# Editing a nanobody against a pyridoxamine 5'-phosphate oxidase family protein

Our target is a pyridoxamine 5'-phosphate oxidase family protein from Ruminococcus sp. YH-rum2234.

Target sequence: MKEVYEFLKNCGTFYLATEENGQPHVRPFGAVCEFEGKLYIVTNNQKKVYRQMLKNGKVEICGMNNGKWIRVEGTVKEDLRREARVAMMENNTAALSSMYSVDDNLMTVLYFEGGTATIYSFTEEPKVIKM

Starting nanobody: QVQLVESGGGLVQSGDSLRLSCTASGRIEDILLIGWYRQAPGKRRELVADITYRGYLYYADSVKGRFTISRDNTKDTVYLQMNSLKPEDTAVYYCNAVLSPTRRDYWGKGTQVTVSS

A model of the two together, with the target as the first chain:
Amino acid sequence: MKEVYEFLKNCGTFYLATEENGQPHVRPFGAVCEFEGKLYIVTNNQKKVYRQMLKNGKVEICGMNNGKWIRVEGTVKEDLRREARVAMMENNTAALSSMYSVDDNLMTVLYFEGGTATIYSFTEEPKVIKM
Amino acid sequence: QVQLVESGGGLVQSGDSLRLSCTASGRIEDILLIGWYRQAPGKRRELVADITYRGYLYYADSVKGRFTISRDNTKDTVYLQMNSLKPEDTAVYYCNAVLSPTRRDYWGKGTQVTVSS
């Protein structure tokens, strides 16, 4: 888990794929945290991507950094607890504090319930990490 | 395991208002999302507005500021107040609900909205 988190953190920007009625949708994301041994992402509860993940939690993340890339696939679930939002904010204060506050009724965090991360390069065997 | 019945569609002129209603029956306590899609001839069905089980609202950019979604106190009826209607709002409007735990979609039969210029 820490290796997956560190890889995504170091990408800066990564891309989250969701689906709606069989159609894939992809957009950039920039914030992650590790909380209670799980990988968390954050979104605005007024966004279409949030509805897509509520309807179908199967997602994939792709991020590239310095000639390597990661694919993280799994199912996401919303965490309703305040402490999860606090953990996200504390780990990403510079990026998030101008957009959200923990109690604004907009900030929404989701976590991967299991899943698989694979780190690729052009020169080495892929590294598989169970989440 | 829900049934959805729309009402309130019709023919109006540009600039007019309409209010659509969707009444849900069955296992309404299991609803994760409920709201409105629309489909114009030759176009894909698109999400217009919805409400999540936590009461969070979504609006498509094309309707933001003109349309308002709301849900009554019993949570069995959802309204779409459509103000400042434009010809491009012409479509069949469908009520949609997504239920836990299966996350299956349930759809109404749709109600026609036609906006003349």
């Amino acid at each position: 888990m820490k290796e997956v988190y560190e890889f995504l953190k170091n990408c800066g920007t990564f891309y989250l794929a969701t689906e709606e009625n069989g159609q894939p949708h992809v957009r950039p994301f920039g914030a992650v945290c590790e909380f209670e041994g799980k990988l968390y992402i954050v979104t605005n509860n007024q966004k279409k991507v949030y509805r897509q993940m509520l309807k179908n939690g199967k997602v994939e993340i792709c991020g590239m950094n310095n000639g390597k890339w990661i694919r993280v696939e799994g199912t996401v679930k919303e965490d309703l607890r305040r402490e999860a939002r606090v953990a996200m904010m504390e780990n990403n204060t510079a990026a998030l504090s101008s957009m959200y506050s923990v109690d604004d009724n907009l900030m929404t965090v989701l976590y991967f319930e299991g899943g698989t991360a694979t780190i690729y390069s052009f020169t080495e065997e892929p590294k598989v990490i169970k989440m | 395991q829900v049934q959805l019945v729309e009402s309130g569609g019709g023919l109006v002129q540009s600039g007019d208002s309409l209010r659509l209603s969707c009444t849900a029956s069955g296992r309404i306590e299991d609803i994760l999302l409920i709201g409105w899609y629309r489909q114009a001839p030759g176009k894909r069905r698109e999400l217009v507005a919805d409400i999540t089980y936590r009461g969070y609202l979504y609006y498509a950019d094309s309707v933001k500021g003109r349309f308002t979604i709301s849900r009554d106190n019993t949570k069995d009826t959802v309204y779409l107040q459509m103000n400042s209607l434009k010809p491009e709002d012409t479509a069949v409007y469908y009520c949609n609900a997504v239920l836990s735990p299966t996350r299956r979609d349930y759809w109404g039969k749709g109600t026609q909205v036609t906006v003349s210029s």

Every structure and binding outcome we discuss is a computed prediction, and none is a laboratory measurement.

## L33Q+D50K

If the binder takes on L33Q+D50K, its predicted engagement with the target is impaired. Numbering sequentially along each chain, we have binder Leu33 in CDR1 turning polar and Asp50 in CDR2 reversing its charge. Neither the starting design nor this mutant settles into a reliable pose, so we have no contacts to explain the drop. The starting design remains the current lead.

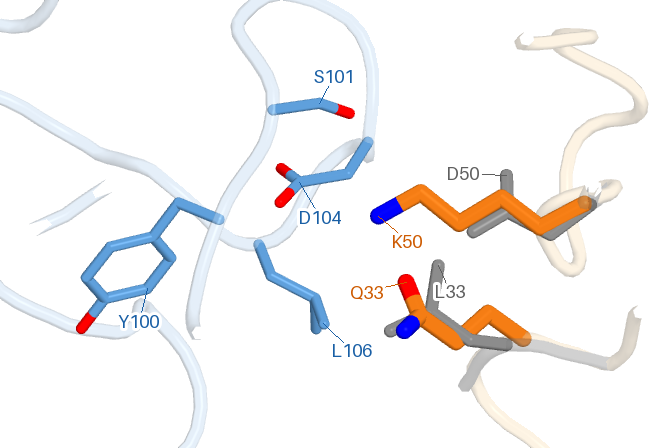
The L33Q+D50K edits near target Tyr100, Ser101, Asp104 and Leu106, with old side chains in gray, new ones in orange and target residues in blue. Here and below, any dashes link polar atoms that lie close in one sampled model; the text goes by what most predictions agree on, which may be fewer bonds.

## D50W

Computationally, the binder carrying D50W binds less favorably than the current lead. A small acid in CDR2 becomes a large aromatic residue. With the placement still uncertain, we cannot say whether the lost charge or the added bulk matters, and Asp50 stays.

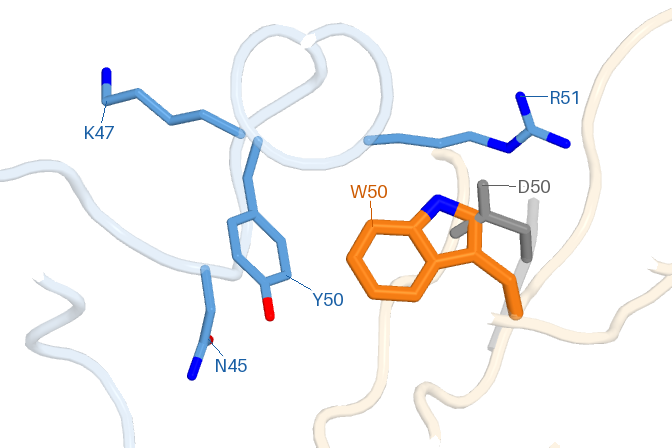
The D50W edit with target Asn45, Lys47, Tyr50 and Arg51.

## L57V

My guess, from the prediction, is that L57V leaves binding about unchanged. This CDR2 side chain gets shorter but remains hydrophobic. Neither version has a dependable pose to inspect, and we keep Leu57.

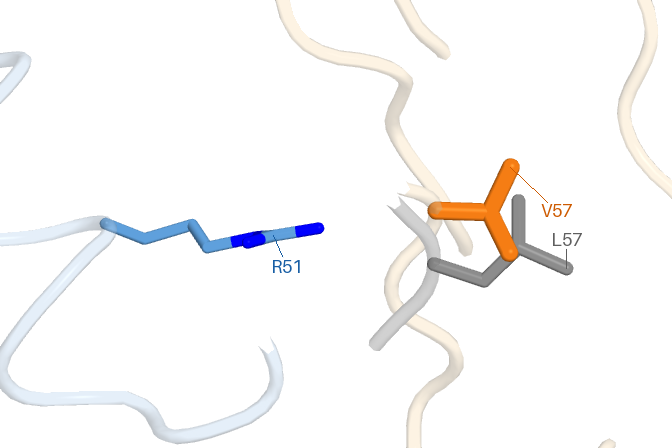
The L57V edit with target Arg51.

## Y56R

Judged against the current lead, Y56R confers diminished binding in the model. CDR2 gives up an aromatic ring for a flexible, positively charged chain. The docking is again too uncertain to supply a reason, and Tyr56 stays.

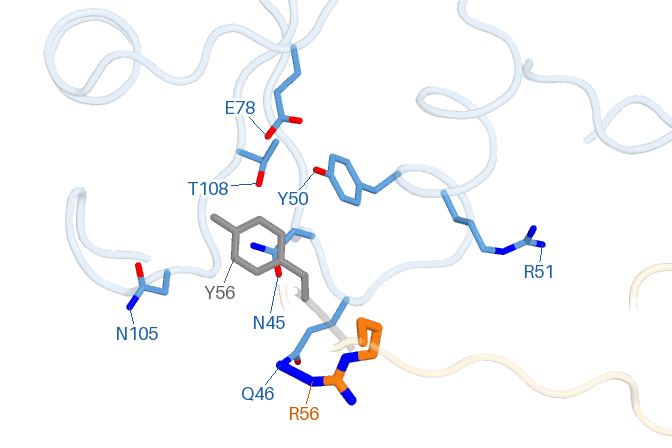
The Y56R edit with target residues including Asn45, Tyr50, Arg51 and Glu78.

## L33P+T52E

The L33P+T52E mutant loses predicted affinity. Proline restricts the backbone of CDR1, while glutamate adds length and charge to CDR2. Either could be costly, but without a trustworthy complex we cannot tell, and we take neither forward.

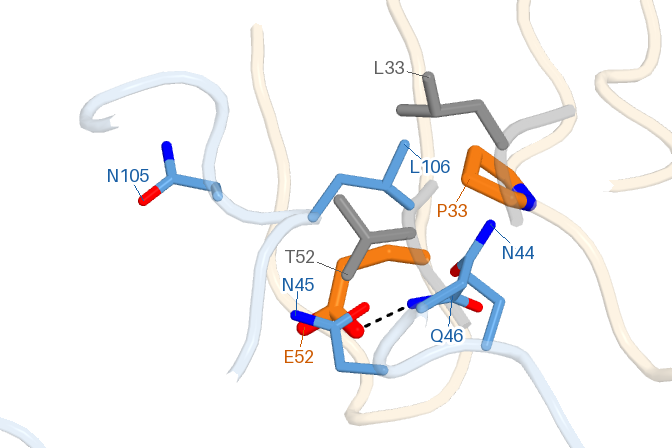
The L33P+T52E edits with target Asn44, Asn45, Gln46, Asn105 and Leu106.

## R54S+Y58V

If the binder takes on R54S+Y58V, we expect its engagement to be impaired. Both edits shrink CDR2 side chains, removing a positive charge and an aromatic ring. The pose remains unresolved, so contacts offer no explanation, and the starting design is still the current lead.

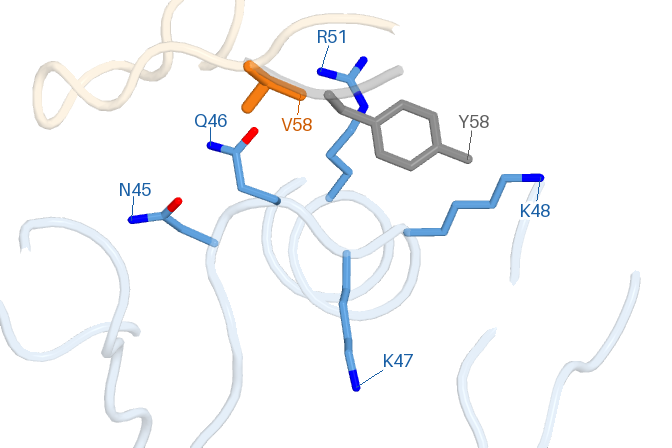
The Y58V edit with target Asn45, Gln46, Lys47, Lys48 and Arg51.

## N96D+D105Q

Computationally, the binder carrying N96D+D105Q binds far more favorably than the current lead. For the first time, we have a pose we can read. In CDR3, the new Asp96 forms a salt bridge with target Lys55, which sits in a helix. Binder Gln105 only grazes that lysine and target Asn21.

Notice that the net charge is the same, because an acid leaves position 105 and appears at 96. I infer that placing it where it can pair with Lys55 helps anchor the binder, although the edits arrive together and we cannot divide the credit. This mutant becomes the current lead.

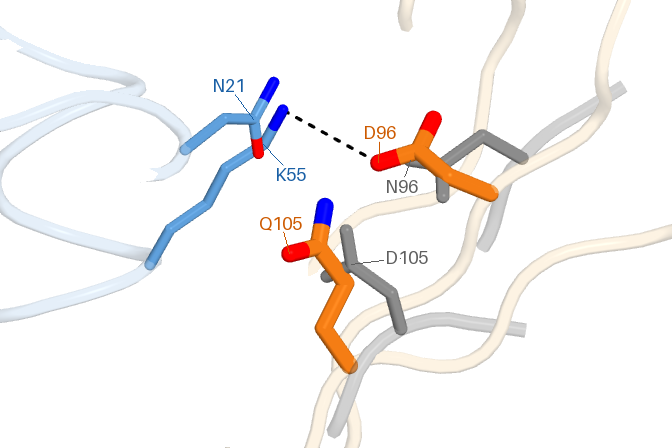
The N96D+D105Q edits with target Asn21 and Lys55.

## R103L+Q105Y

My reading of the prediction is that R103L+Q105Y weakens binding greatly. In the current lead, Arg103 of CDR3 hydrogen-bonds to the backbone of target Leu54. A leucine side chain cannot do that, and it rests against target Lys77 instead, while binder Tyr105 lies against target Lys55.

The whole pose shifts. Binder Tyr37 loses its hydrogen bond to target Glu20, and binder Thr52 comes away from target Leu54. Binder Arg54 leaves target Leu80 for Asn45 and ends up near the like charge of target Arg85. A new salt bridge from binder Asp50 to target Lys55 evidently does not compensate. Losing the backbone anchor is a plausible cause, but the bulky tyrosine may contribute too. We drop both edits.

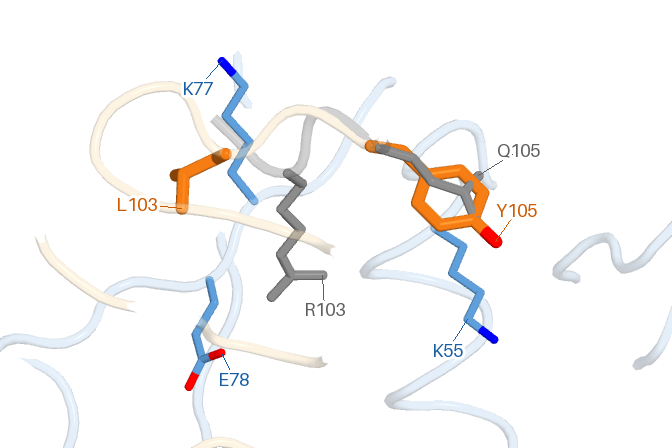
The R103L+Q105Y edits with target Lys55, Lys77 and Glu78.

## L33I

Judged against the current lead, L33I confers improved predicted binding. Leucine and isoleucine at this CDR1 position both nestle against target Arg51, Leu54 and Lys55, so the contacts alone do not explain the gain. Remember that arginine and lysine have long hydrocarbon stems, which make a reasonable surface for a hydrophobic residue. Perhaps isoleucine, branching closer to the backbone, fits that surface more snugly. Ile33 joins the current lead.

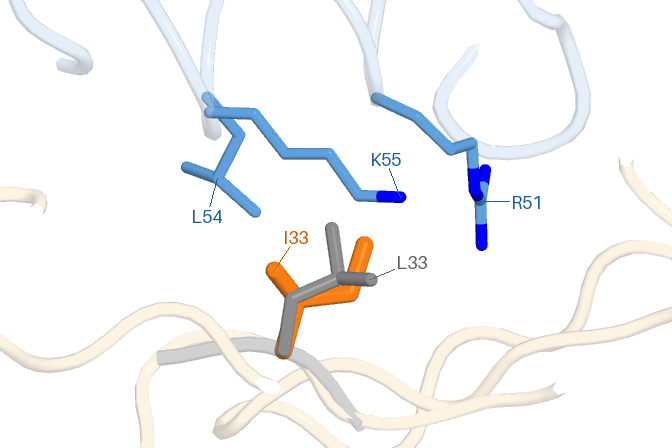
The L33I edit with target Arg51, Leu54 and Lys55.

## D50P+Y58W

The D50P+Y58W mutant loses a great deal of predicted affinity. Look at what these CDR2 residues do in the current lead. Asp50 lies against target Arg51 and forms a salt bridge with it, while Tyr58 leans on both target Lys48 and Arg51.

After the edits, the model can no longer place the binder reliably. Proline removes the charge and constrains the backbone, and tryptophan needs more room than tyrosine. Either might upset the grip on Arg51, and we keep the original pair.

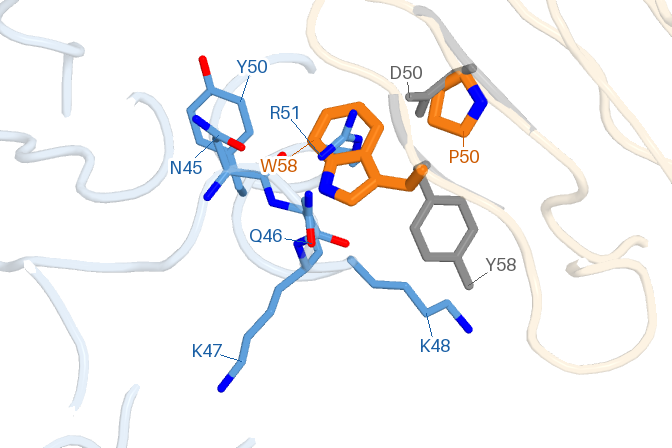
The D50P+Y58W edits with target residues including Lys48, Tyr50 and Arg51.

## R54S

If the binder takes on R54S, its modelled engagement is impaired. This time the CDR2 edit stands alone. Binder Arg54 reaches target Leu80, in a loop, and packs against it, whereas serine hardly gets there. Elsewhere, the backbone of binder Leu57 gains a hydrogen bond to target Gln46, but binder Arg103 loses its bond to the backbone of target Leu54.

The likely lesson is that position 54 needs enough length to cover Leu80. We leave the serine behind.

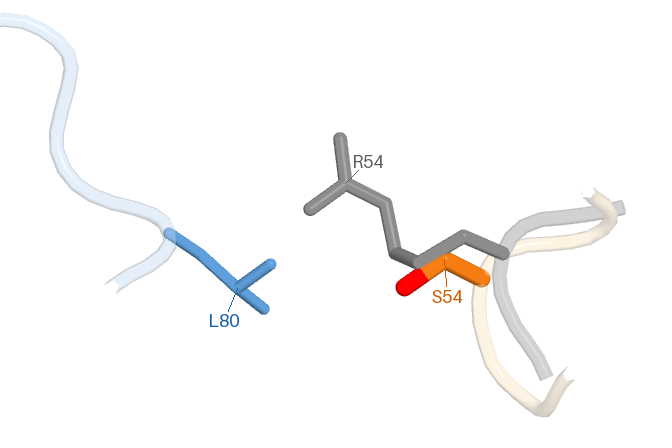
The R54S edit with target Leu80.

## T52E+L57D

Computationally, the binder carrying T52E+L57D compares unfavorably with the current lead. Thr52 in CDR2 sits against target Leu54, but glutamate only brushes that leucine and the nearby Tyr50 and Arg51. Binder position 57 is marginal either way, skimming target Gln46 and Arg51 and, as leucine, Asn45 too.

We do gain polar contacts. Binder Asp50 pairs with target Lys55, and binder Arg54 finds a hydrogen bond to target Tyr50 and a salt bridge to Glu78. But binder Tyr56 loses its packing against target Asn45 and Tyr50. I infer that the new interactions fail to repay the lost packing, and neither edit goes forward.

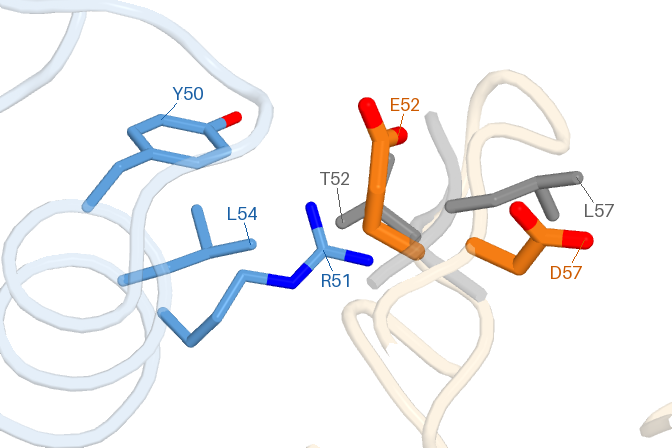
The T52E+L57D edits with target Tyr50, Arg51 and Leu54.

## L32I

My guess from the model is that L32I leaves binding essentially unchanged. Leu32 in CDR1 rests on target Leu54, and isoleucine makes only glancing contact there, apparently at little cost. So the swap that helps at position 33 brings no clear benefit next door, and we keep Leu32.

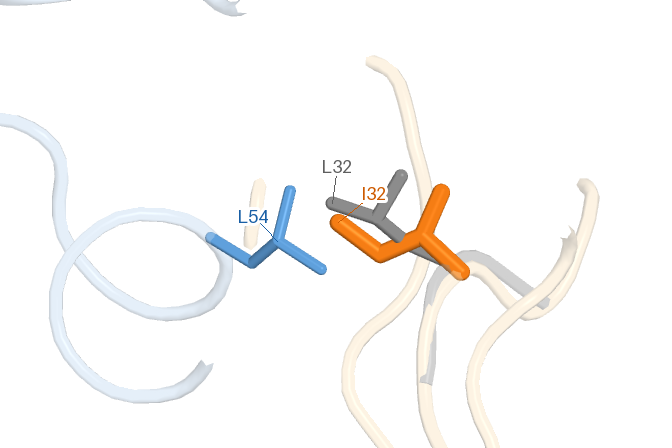
The L32I edit with target Leu54.

## Y53D+R54Q

Judged against the current lead, Y53D+R54Q confers improved binding in the prediction. In CDR2, Tyr53 hydrogen-bonds to target Glu78, while its replacement, Asp53, has no lasting contact with the target. Binder Gln54 keeps the packing against target Leu80. Elsewhere, framework Leu47 comes to rest on target Arg51, and the backbone of binder Tyr56 loses a hydrogen bond to that arginine.

These contacts do not clearly account for the gain. The pair makes the binder more negative, which may suit a target helix rich in lysine and arginine. Glutamine also keeps the reach that serine lacks. We cannot credit either edit alone, and both enter the current lead.

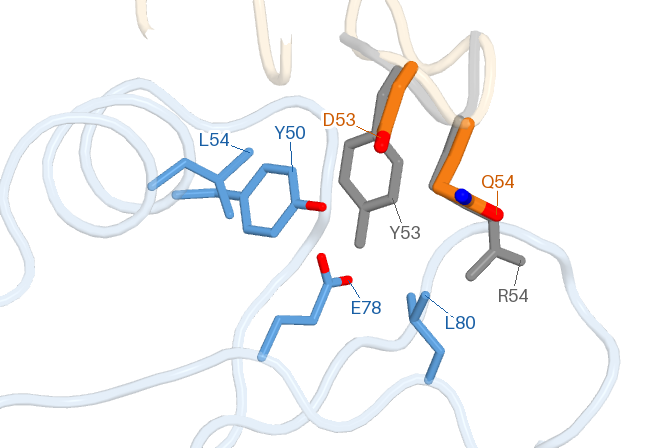
The Y53D+R54Q edits with target Tyr50, Leu54, Glu78 and Leu80.

## D50E+Y58S

The D50E+Y58S mutant suffers a large loss of predicted affinity. In the current lead, binder Asp50 holds target Arg51 by packing and a salt bridge, with binder Tyr58 covering target Lys48 and Arg51. The mutant has no dependable pose.

Glutamate preserves the charge, so an acid at position 50 is not sufficient by itself. Its extra length may spoil the geometry, or the loss of the tyrosine ring may be responsible. We take neither edit.

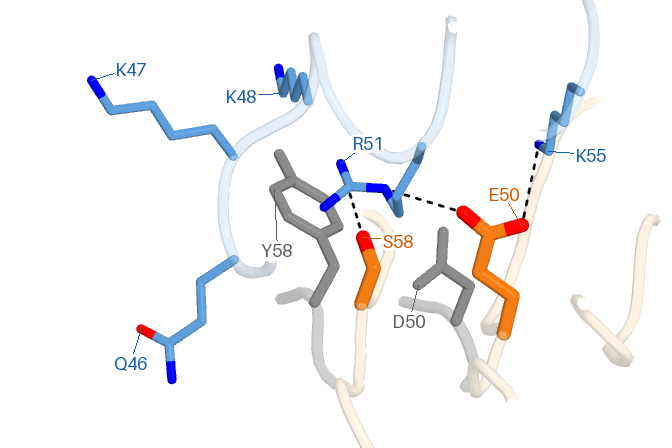
The D50E+Y58S edits with target Gln46, Lys47, Lys48, Arg51 and Lys55.

## What this target wants from a binder

Our best design carries L33I+Y53D+R54Q+N96D+D105Q. It has a confidently modelled interface and is predicted to bind far better than the starting nanobody.

Final sequence: QVQLVESGGGLVQSGDSLRLSCTASGRIEDILIIGWYRQAPGKRRELVADITDQGYLYYADSVKGRFTISRDNTKDTVYLQMNSLKPEDTAVYYCDAVLSPTRRQYWGKGTQVTVSS

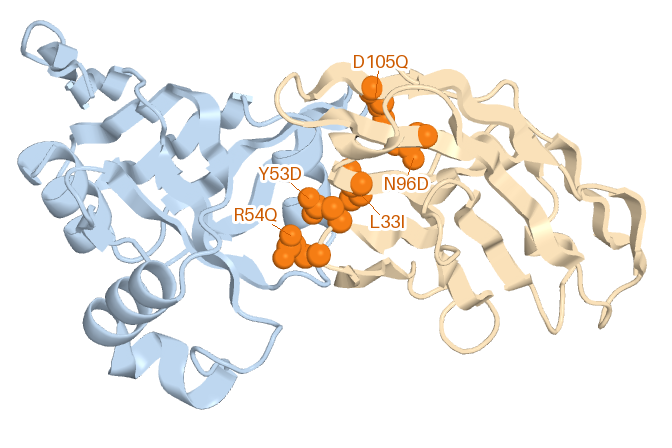
The final complex, with the target in pale blue, the binder in pale orange and the side chains that differ from the start as orange spheres.

The predictions favor a binder that grips the target's helical stretch from Lys48 to Lys55 with well-placed acids and close packing. Binder Asp50 pairs with target Arg51, and binder Asp96 with target Lys55. Around those salt bridges, the binder's Ile33, Leu47, Tyr58 and Val98 pack against the helix's long basic side chains, while its Leu32 and Thr52 cover target Leu54.

Beyond that core, the models favor aromatic Tyr56 against target Asn45 and Tyr50, and a long side chain at binder position 54, not necessarily charged, to reach target Leu80. Binder Arg103 supplies hydrogen bonds to the backbone of target Met53, Leu54 and Val76. The framework takes part too, though we have no mutants there: Tyr37 hydrogen-bonds to target Glu20 and Lys55, Arg44 does so to target Gln23, and Trp107 rests on target Asn21.

As for what to avoid, the predictions argue against shrinking binder position 54 to serine or replacing Asp50 with tryptophan or Tyr56 with arginine. Every mutant that replaces Asp50, Tyr58 or Arg103 fares worse, although the last two are only changed alongside other edits. Nor does negative charge help everywhere, as the acids at binder positions 52 and 57 show. The predictions favor acids that meet the target's basic residues while leaving the surrounding packing intact.